# Refining a nanobody against 8-oxo-dGTP diphosphatase

The target is an 8-oxo-dGTP diphosphatase from the Terrabacteria group, possibly just one domain of the protein, and the binder is a 112-residue nanobody. Every structure and binding effect described here is computed, not measured.

Target sequence: MINVVAAIIKNKEGKILIAQRNLKKAQGGLWEFPGGKVEYGETQEAAIVREIKEELNMDIKFDECFDEKIYKYPEKTIRLIAINCSMIGDTYEVREHEQIVWVTPDEFFNYKFAPADIYFVNKIVNNK

Starting nanobody: EVQLVESGGGLVQAGGSLRLSCVASGIDISSDVMAWYRQPPGNERDWVATIFDENTDYADSVKGRFTVSRDNAKNTLYLQMNSLEPEDTATYYCWDAFSPIWGQGTLVTVSS

Predicted starting complex, target first:
Amino acid sequence: MINVVAAIIKNKEGKILIAQRNLKKAQGGLWEFPGGKVEYGETQEAAIVREIKEELNMDIKFDECFDEKIYKYPEKTIRLIAINCSMIGDTYEVREHEQIVWVTPDEFFNYKFAPADIYFVNKIVNNK
Amino acid sequence: EVQLVESGGGLVQAGGSLRLSCVASGIDISSDVMAWYRQPPGNERDWVATIFDENTDYADSVKGRFTVSRDNAKNTLYLQMNSLEPEDTATYYCWDAFSPIWGQGTLVTVSS
């Protein structure tokens, strides 16, 4: 089973970051909560901070685990772990994604999300 | 033209049941992420249920009472609603994540 962390990052205005996957990558052009695989011996907090720094050059604070969902695919099982985070400061650099946007939950429905992220989209919508 | 059309809403007594249908045209929904949302009077739209392949997910408020399913031969999404409560009163919307597109909604009123 592969552990993957995804960040639900809020800015000072309370808006949530979503990122558009690079068009040349798998599921390119779909929107997601950014993150990546937890490496061997790495905590979820260390993983999400590292991944967001690598992908966005953004400093974030780990706040708490939000939710998780297990996805069984033919060749692998993924545990996708959504983590509530806060943006530290206001600087970033989009390094790997096509773009990012800051949105309210009501605006999620304007975006085509990767299927695995839709569970968390819906959980956020109902906790607003 | 891609279109989702909901039906099956109406007035029902508390404790009763309804089955909503959402017929899709212009797209094949058989492998899409499909969902039901609802908008109570004067409130924002809430998520109710999602289906993706064999996987279903439900909002806590409807677990055990509502069942989402689809009939791929009819290109139709269903929501079976049992043990209805007045709090379930809302306009119910069908949604396809891959378009993305909303249906026009069907009104469900649950009286006490």
């Amino acid at each position: 089973m592969i552990n993957v962390v995804a960040a639900i990052i809020k800015n000072k205005e309370g808006k949530i970051l979503i990122a558009q996957r690079n068009l040349k990558k798998a599921q390119g052009g779909l929107w997601e909560f950014p993150g990546g695989k937890v490496e061997y011996g790495e905590t979820q907090e260390a993983a999400i901070v590292r991944e967001i720094k690598e992908e966005l050059n953004m400093d974030i604070k780990f706040d708490e685990c939000f939710d998780e969902k297990i996805y069984k695919y033919p060749e692998k099982t993924i545990r996708l772990i959504a983590i509530n985070c806060s943006m530290i400061g206001d600087t970033y650099e989009v390094r790997e994604h096509e773009q990012i946007v800051w949105v309210t939950p009501d605006e999620f429905f304007n975006y085509k999300f990767a299927p695995a992220d839709i569970y968390f989209v819906n959980k956020i919508v109902n906790n607003k | 033209e891609v279109q989702l059309v909901e039906s099956g809403g109406g007035l029902v007594q508390a404790g009763g049941s309804l089955r909503l249908s959402c017929v899709a045209s212009g797209i094949d929904i058989s492998s899409d992420v499909m969902a039901w949302y609802r908008q109570p009077p004067g409130n924002e739209r809430d998520w109710v249920a999602t289906i993706f392949d064999e996987n279903t997910d439900y909002a806590d408020s409807v677990k055990g009472r509502f069942t989402v399913s689809r009939d791929n031969a009819k290109n139709t999404l269903y929501l079976q609603m049992n043990s209805l409560e007045p709090e379930d009163t809302a306009t119910y919307y069908c949604w396809d994540a891959f378009s993305p597109i909303w249906g026009q909604g069907t009104l469900v009123t649950v009286s006490s």

Residues are numbered sequentially along each chain, not by an antibody scheme.

The starting design sits against a mostly helical surface near the target's C-terminus. Its framework residues Tyr37 and Trp102 join Trp95 of CDR3 around target Phe109. Binder Val33, Phe52 and Phe98, one from each CDR, gather at target Pro115. Polar contacts accompany these patches: binder Tyr37 and Thr50 hydrogen-bond to target Asn122, while binder Asp46 and Asp57 form salt bridges with target Lys128 and Lys69, respectively. This design is the first running best.

## Trial 1: D57E/F98Y

Binder Asp57, in CDR2, pairs with target Lys69 and rests against Tyr119. Binder Phe98, in CDR3, lies against target Lys112 and Pro115, with a backbone hydrogen bond to the lysine. The mutations lengthen the acid and add a hydroxyl to the ring.

The predicted change in binding is a large decrease, and the starting design stays. The variant cannot be placed reliably on the target. Even conservative substitutions can apparently upset this interface, though the trial cannot say which is responsible.

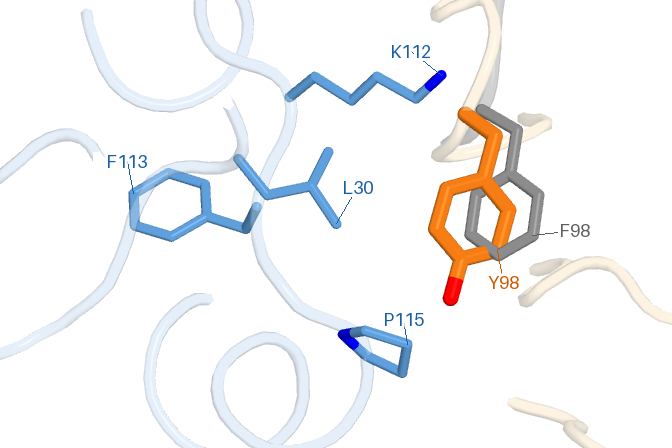
F98Y beside target Leu30, Lys112, Phe113 and Pro115, with the old side chain gray, the new one orange and target residues blue. Here and below, any dashes link polar atoms that lie close in one sampled model; some don't hold up in repeat predictions, and the text doesn't count them.

## Trial 2: D32S/T56E

Neither binder Asp32 in CDR1 nor Thr56 in CDR2 keeps a steady contact with the target. Together, the mutations move a negative charge from one loop to the other.

The verdict on D32S/T56E is improved predicted binding, and both enter the running best. Ser32 and Glu56 make no lasting contact either, so the contacts do not explain the gain. Loop shape or longer-range electrostatics may contribute, and neither mutation can be credited alone.

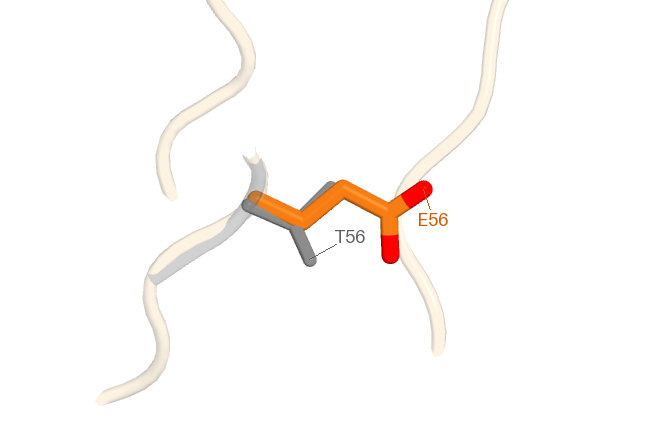
The T56E site, with no target residue near enough to draw.

## Trial 3: W95F

Binder Trp95, in CDR3, presses against target Phe109. Phenylalanine replaces its fused rings with a single ring.

Think of W95F as a predicted upgrade to binding, and it is carried forward. Phe95 keeps the contact with Phe109. The smaller ring plausibly fits more comfortably while still offering a flat, nonpolar face.

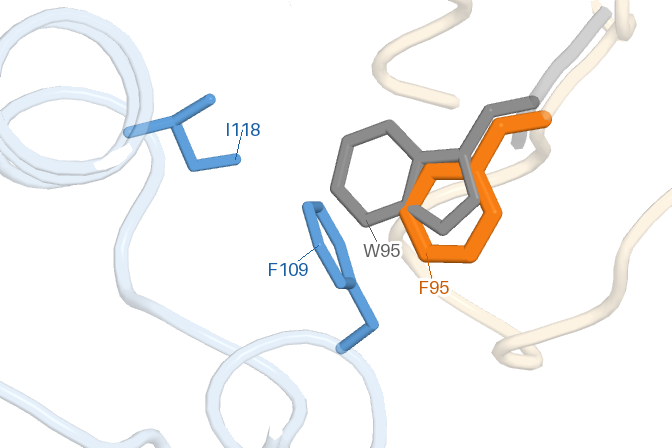
W95F with target Phe109 and Ile118.

## Trial 4: F95V

The binder's new Phe95 meets target Phe109 ring to ring. Valine is also nonpolar, but short and branched.

Computed binding drops sharply with F95V, so Phe95 stays. No dependable binding arrangement emerges. Valine probably cannot reach far enough to fill the space beside Phe109, which suggests a limit to the benefit of shrinking this side chain.

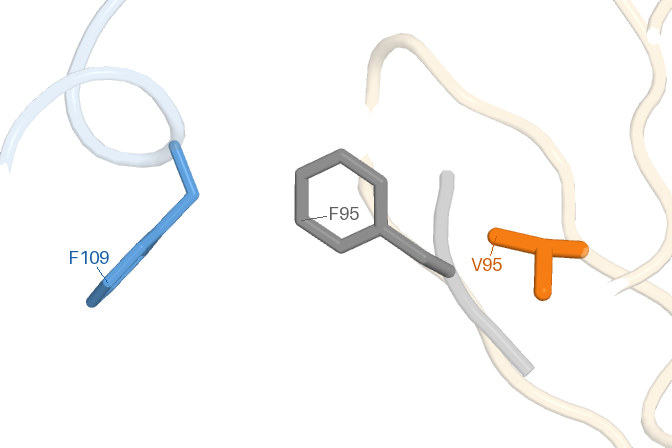
F95V next to target Phe109.

## Trial 5: P100Y

Binder Pro100, in CDR3, only grazes target Phe109, Asn110 and Tyr111. Tyrosine brings a large ring and frees the backbone from proline's constraint.

The prediction for P100Y is much weaker binding, and the running best is retained. The variant's position on the target is uncertain. A long, rigid aromatic side chain may simply be hard to accommodate here.

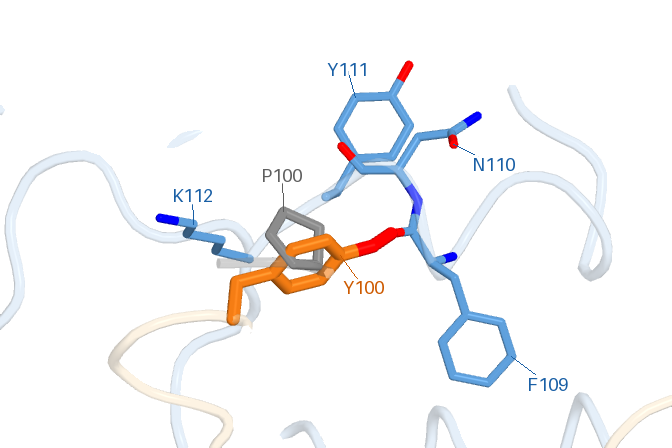
P100Y with target Phe109, Asn110, Tyr111 and Lys112.

## Trial 6: V33I

Binder Val33, in CDR1, nestles against target Pro115 and Ile118. Isoleucine adds a carbon while keeping the branch next to the backbone.

V33I counts as a downgrade in the model, so Val33 remains. Ile33 touches the same target residues, and no lost contact accounts for the decline. The extra bulk may sit awkwardly on a side chain whose early branch limits how it can turn.

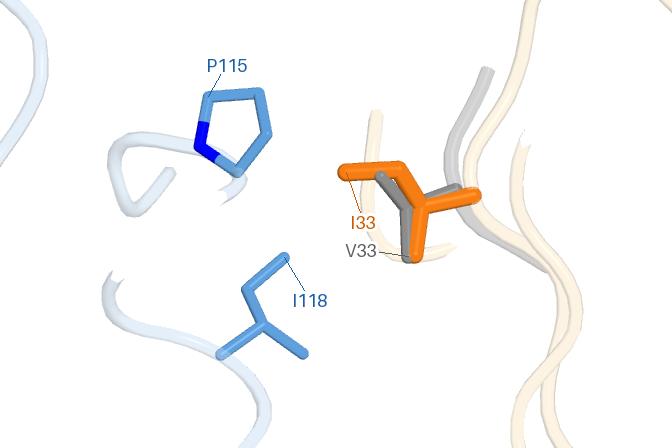
V33I against target Pro115 and Ile118.

## Trial 7: D57L/F98I

Binder Asp57 engages target Lys69 and Tyr119, while binder Phe98 covers target Lys112 and Pro115. Both become branched aliphatic residues.

The expected effect on binding is a large decrease, and neither mutation is kept. The model finds no convincing placement. Leucine cannot form a salt bridge and isoleucine lacks the broad aromatic face, so either or both could be at fault.

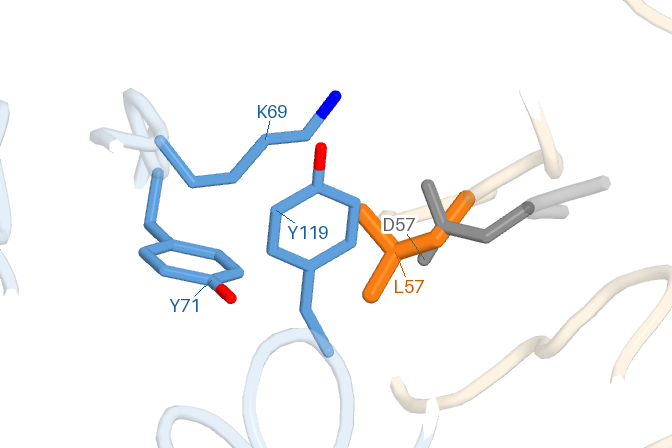
D57L near target Lys69, Tyr71 and Tyr119.

## Trial 8: F52P/F98Y

Binder Phe52, in CDR2, touches target Pro115, and binder Phe98 touches both Pro115 and Lys112. One aromatic ring is removed and the other gains a hydroxyl.

The computed verdict is reduced binding, leaving the running best in place. Pro52 has no steady target contact, and Tyr98 makes a backbone hydrogen bond to Lys112 but gives up the close side-chain packing. Uncovering Pro115 is a likely cost, although proline could also reshape CDR2.

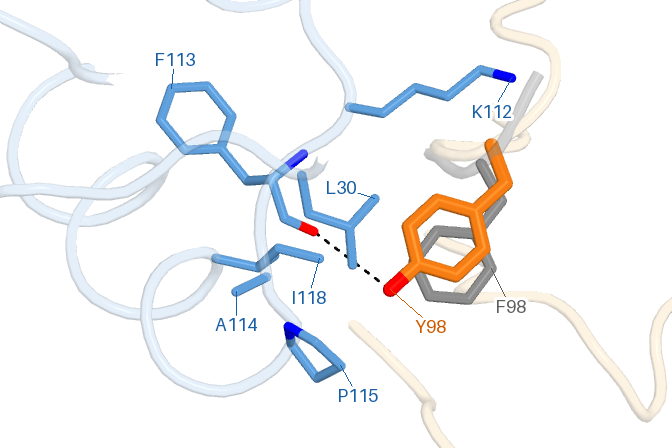
F98Y among target Leu30, Lys112, Phe113, Ala114, Pro115 and Ile118.

## Trial 9: F95L

Binder Phe95 lies against target Phe109. Leucine reaches farther than valine but has no ring.

Think of F95L as a predicted downgrade, though milder than F95V, and Phe95 again stays. Leu95 still contacts Phe109. Its length probably recovers some of the packing, while phenylalanine seems to match the space better than the larger tryptophan or either aliphatic residue.

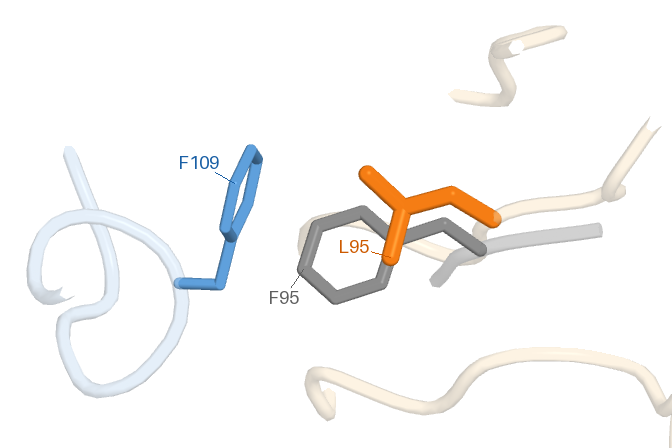
F95L beside target Phe109.

## Trial 10: D57E

Binder Asp57 bridges to target Lys69 and leans on Tyr119. This time it is lengthened to glutamate with no accompanying mutation.

The modelled change in binding is a large decrease, so Asp57 is retained. Glu57 keeps the salt bridge and lies against both Lys69 and Tyr119, so the contacts alone do not explain the loss. The extra methylene may add strain or flexibility where aspartate already reaches. Preserving a salt bridge does not guarantee preserving predicted affinity.

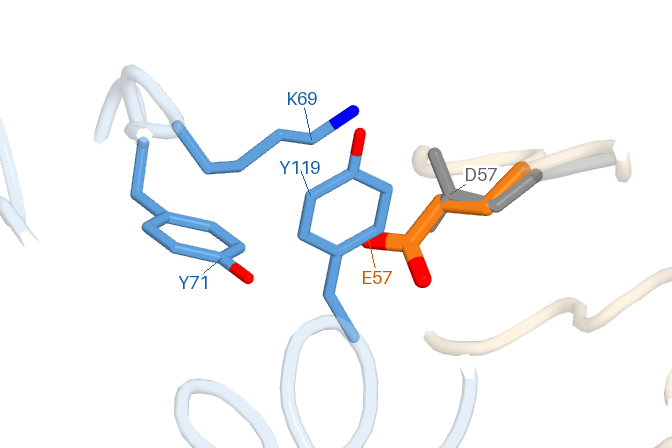
D57E with target Lys69, Tyr71 and Tyr119.

## Trial 11: D57S/F98E

Binder Asp57 supplies the charge opposite target Lys69, and binder Phe98 supplies a ring against target Lys112 and Pro115. The mutations neutralize the first position and make the second acidic.

The verdict is greatly reduced predicted binding, and the pair is dropped. The complex has no trustworthy arrangement. Glutamate might seem a natural partner for Lys112, but it offers a poor surface for Pro115. That possible cost cannot be separated from losing the salt bridge to Lys69.

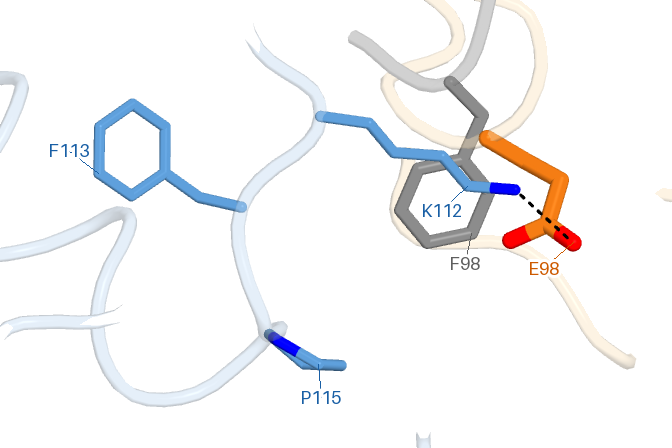
F98E near target Lys112, Phe113 and Pro115.

## Trial 12: F98Y/P100K

Binder Phe98 rests on target Lys112 and Pro115, while binder Pro100 brushes target Phe109, Asn110 and Tyr111. CDR3 gains a hydroxyl and a positive charge.

This pair amounts to a major predicted downgrade, and the running best stands. Tyr98 trades its packing for a backbone hydrogen bond to Lys112, and Lys100 hydrogen-bonds to the backbone of Phe109 and Tyr111. Elsewhere, binder Phe52 and Asn55 reach target Tyr71, Asn55 bonds to the backbone of target Lys72, and binder Thr50 loses its bond to target Asn122. The nanobody seems to have shifted, with the new contacts failing to repay those lost.

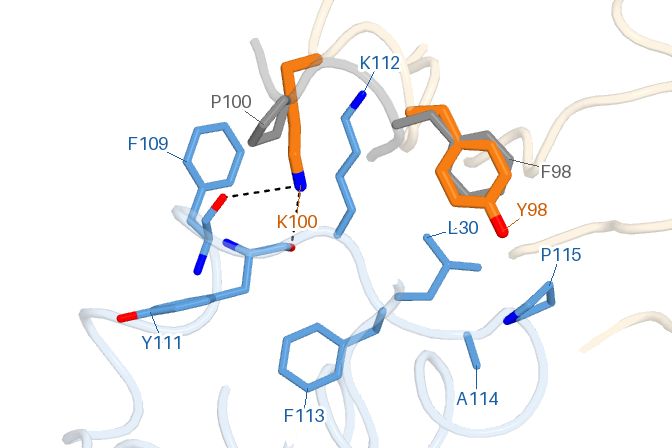
F98Y/P100K with target residues including Phe109, Tyr111, Lys112 and Pro115.

## Trial 13: T50S/A97E

Binder Thr50, in CDR2, hydrogen-bonds to target Asn122. Binder Ala97, in CDR3, makes only glancing contact with target Lys112 and Ile118. The first loses a methyl group and the second becomes a larger, charged residue.

Predicted binding falls steeply, and neither mutation is adopted. No reliable structure of the complex results. Crowding a charge against nonpolar Ile118 could be costly, as could loosening the hydroxyl that meets Asn122, but neither effect is isolated.

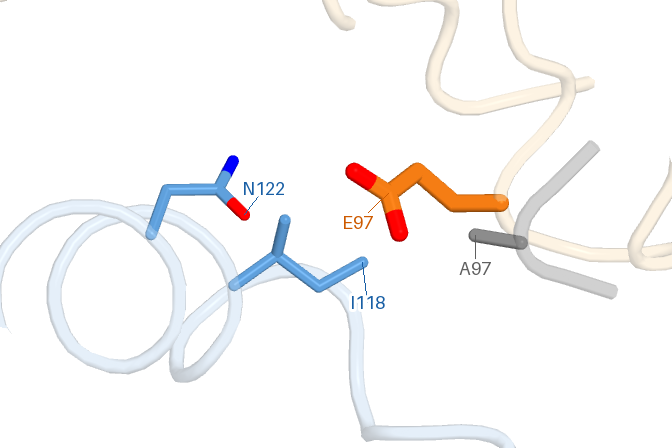
A97E near target Ile118 and Asn122.

## Trial 14: D57S/F95Y

Binder Asp57 contacts target Lys69 and Tyr119, and binder Phe95 contacts target Phe109. Serine removes the charge, while tyrosine puts a polar tip on the ring.

The model's verdict is far weaker binding, so the running best is unchanged. Ser57 keeps Tyr119 but loses the salt bridge, and Tyr95 hardly reaches Phe109. As in trial 12, binder Phe52 and Asn55 meet target Tyr71, and Asn55 bonds to the Lys72 backbone. Meanwhile, binder Glu44 loses a salt bridge with target Lys128, and binder Trp47 loses its packing against target Asn126. Weakening separate anchors may let the whole nanobody slide.

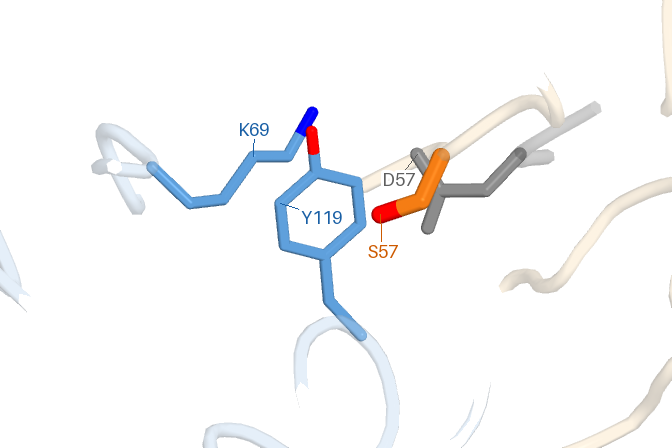
D57S beside target Lys69 and Tyr119.

## Trial 15: D57V

Binder Asp57 sits against target Lys69 and Tyr119. Valine is similarly compact, but branched and uncharged.

Think of D57V as a large downgrade in predicted binding, which leaves Asp57 in place. The variant finds no well-defined seat on the target. Together with D57E, this suggests that the position needs both aspartate's charge and its short reach.

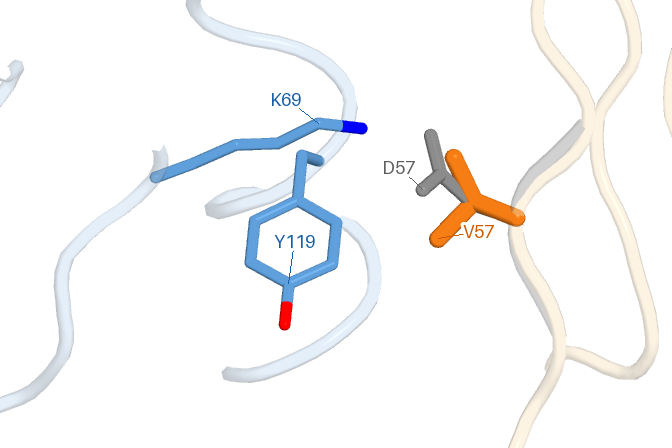
D57V, overlaid on the earlier design's pose, with target Lys69 and Tyr119.

## Trial 16: P100E

Binder Pro100 lightly touches target Phe109, Asn110 and Tyr111. Glutamate introduces a flexible, negatively charged side chain.

The computed change in binding is a large decrease, and P100E is discarded. Its placement is too uncertain to read contacts from. Despite nearby target Lys112, a carboxylate may be unwelcome beside this stretch of backbone, whose carbonyl oxygens carry partial negative charge.

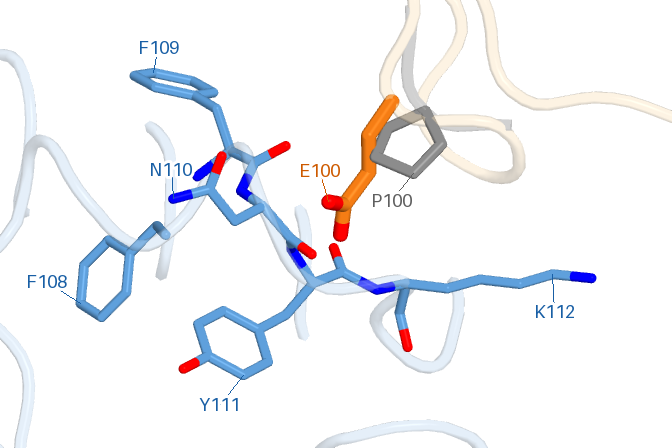
P100E, overlaid on the earlier design's pose, with target Phe108, Phe109, Asn110, Tyr111 and Lys112.

## Trial 17: V33L

Binder Val33 contacts target Pro115 and Ile118. Leucine is the same size as isoleucine but branches farther from the backbone.

The verdict on V33L is essentially unchanged predicted binding, so Val33 stays. Leu33 keeps Ile118 and lets go of Pro115. Leucine may be able to turn its extra bulk aside in a way isoleucine cannot, but added size brings no advantage with either.

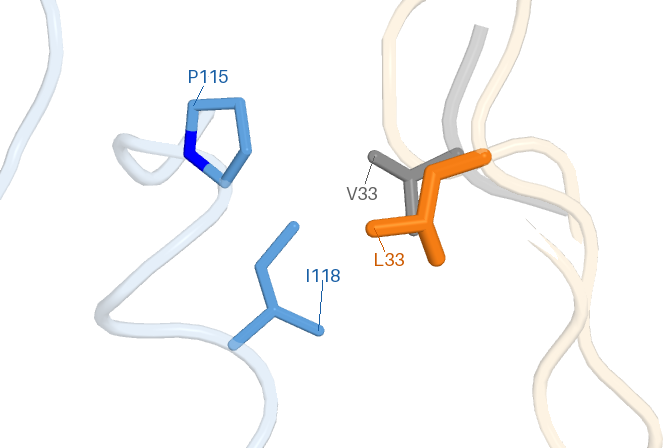
V33L with target Pro115 and Ile118.

## Trial 18: P100L

Binder Pro100 skims target Phe109, Asn110 and Tyr111. Leucine offers a longer side chain that remains nonpolar.

Think of P100L as a predicted upgrade, and it joins the running best. Leu100 settles against Asn110 and Tyr111, turning a marginal touch into real packing. Since tyrosine and glutamate also remove the proline and fare poorly, the benefit probably comes from leucine's moderate size and lack of polar groups.

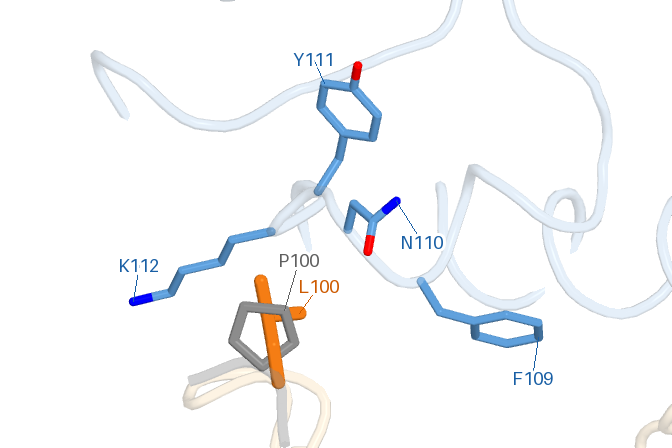
P100L with target Phe109, Asn110, Tyr111 and Lys112.

## The resulting design

The best design overall carries D32S/T56E/W95F/P100L.

Final nanobody: EVQLVESGGGLVQAGGSLRLSCVASGIDISSSVMAWYRQPPGNERDWVATIFDENEDYADSVKGRFTVSRDNAKNTLYLQMNSLEPEDTATYYCFDAFSLIWGQGTLVTVSS

It is predicted to bind far better than the starting design, and its interface is modelled with confidence. Most of the original contacts persist, joined by the Leu100 packing and by salt bridges from binder Glu44 to target Lys128 and from binder Asp60 to target Lys123.

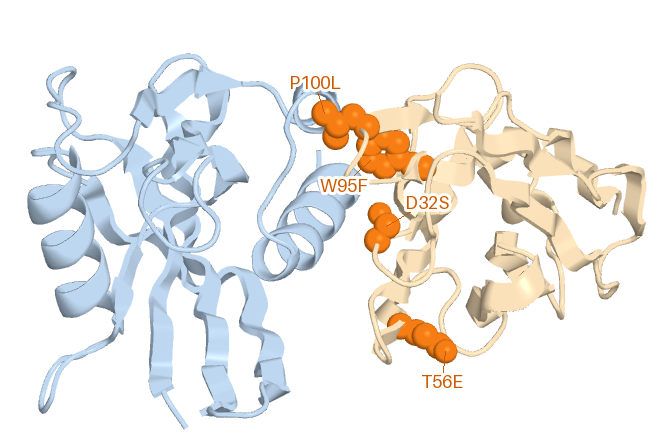
The final complex, with the target pale blue, the binder pale orange and side chains that differ from the start as orange spheres.

## What this target wants from a binder

The predictions favor closely fitted nonpolar side chains along the target surface from Phe109 to Ile118. Binder position 95 does best with phenylalanine against target Phe109, and position 100 with leucine against target Asn110 and Tyr111. Valine suffices at position 33 opposite target Ile118, with leucine tolerated. Phenylalanines at 52 and 98 appear worth keeping around target Pro115, although they are only ever changed alongside other mutations.

On the polar side, the predictions favor aspartate specifically at binder position 57, facing target Lys69 and Tyr119. Ser32 and Glu56 help as a pair, for unclear reasons. Binder Thr50 and the framework hold target Asn122, Lys123, Asn126 and Lys128, but the framework contacts go untested.

The modelled results argue against lengthening or neutralizing Asp57, using valine or leucine at 95, placing isoleucine at 33, or putting tyrosine or glutamate at 100. Extra bulk and new hydrogen bonds are not enough here: the favored side chains are those that appear to fit while leaving the existing anchors in place.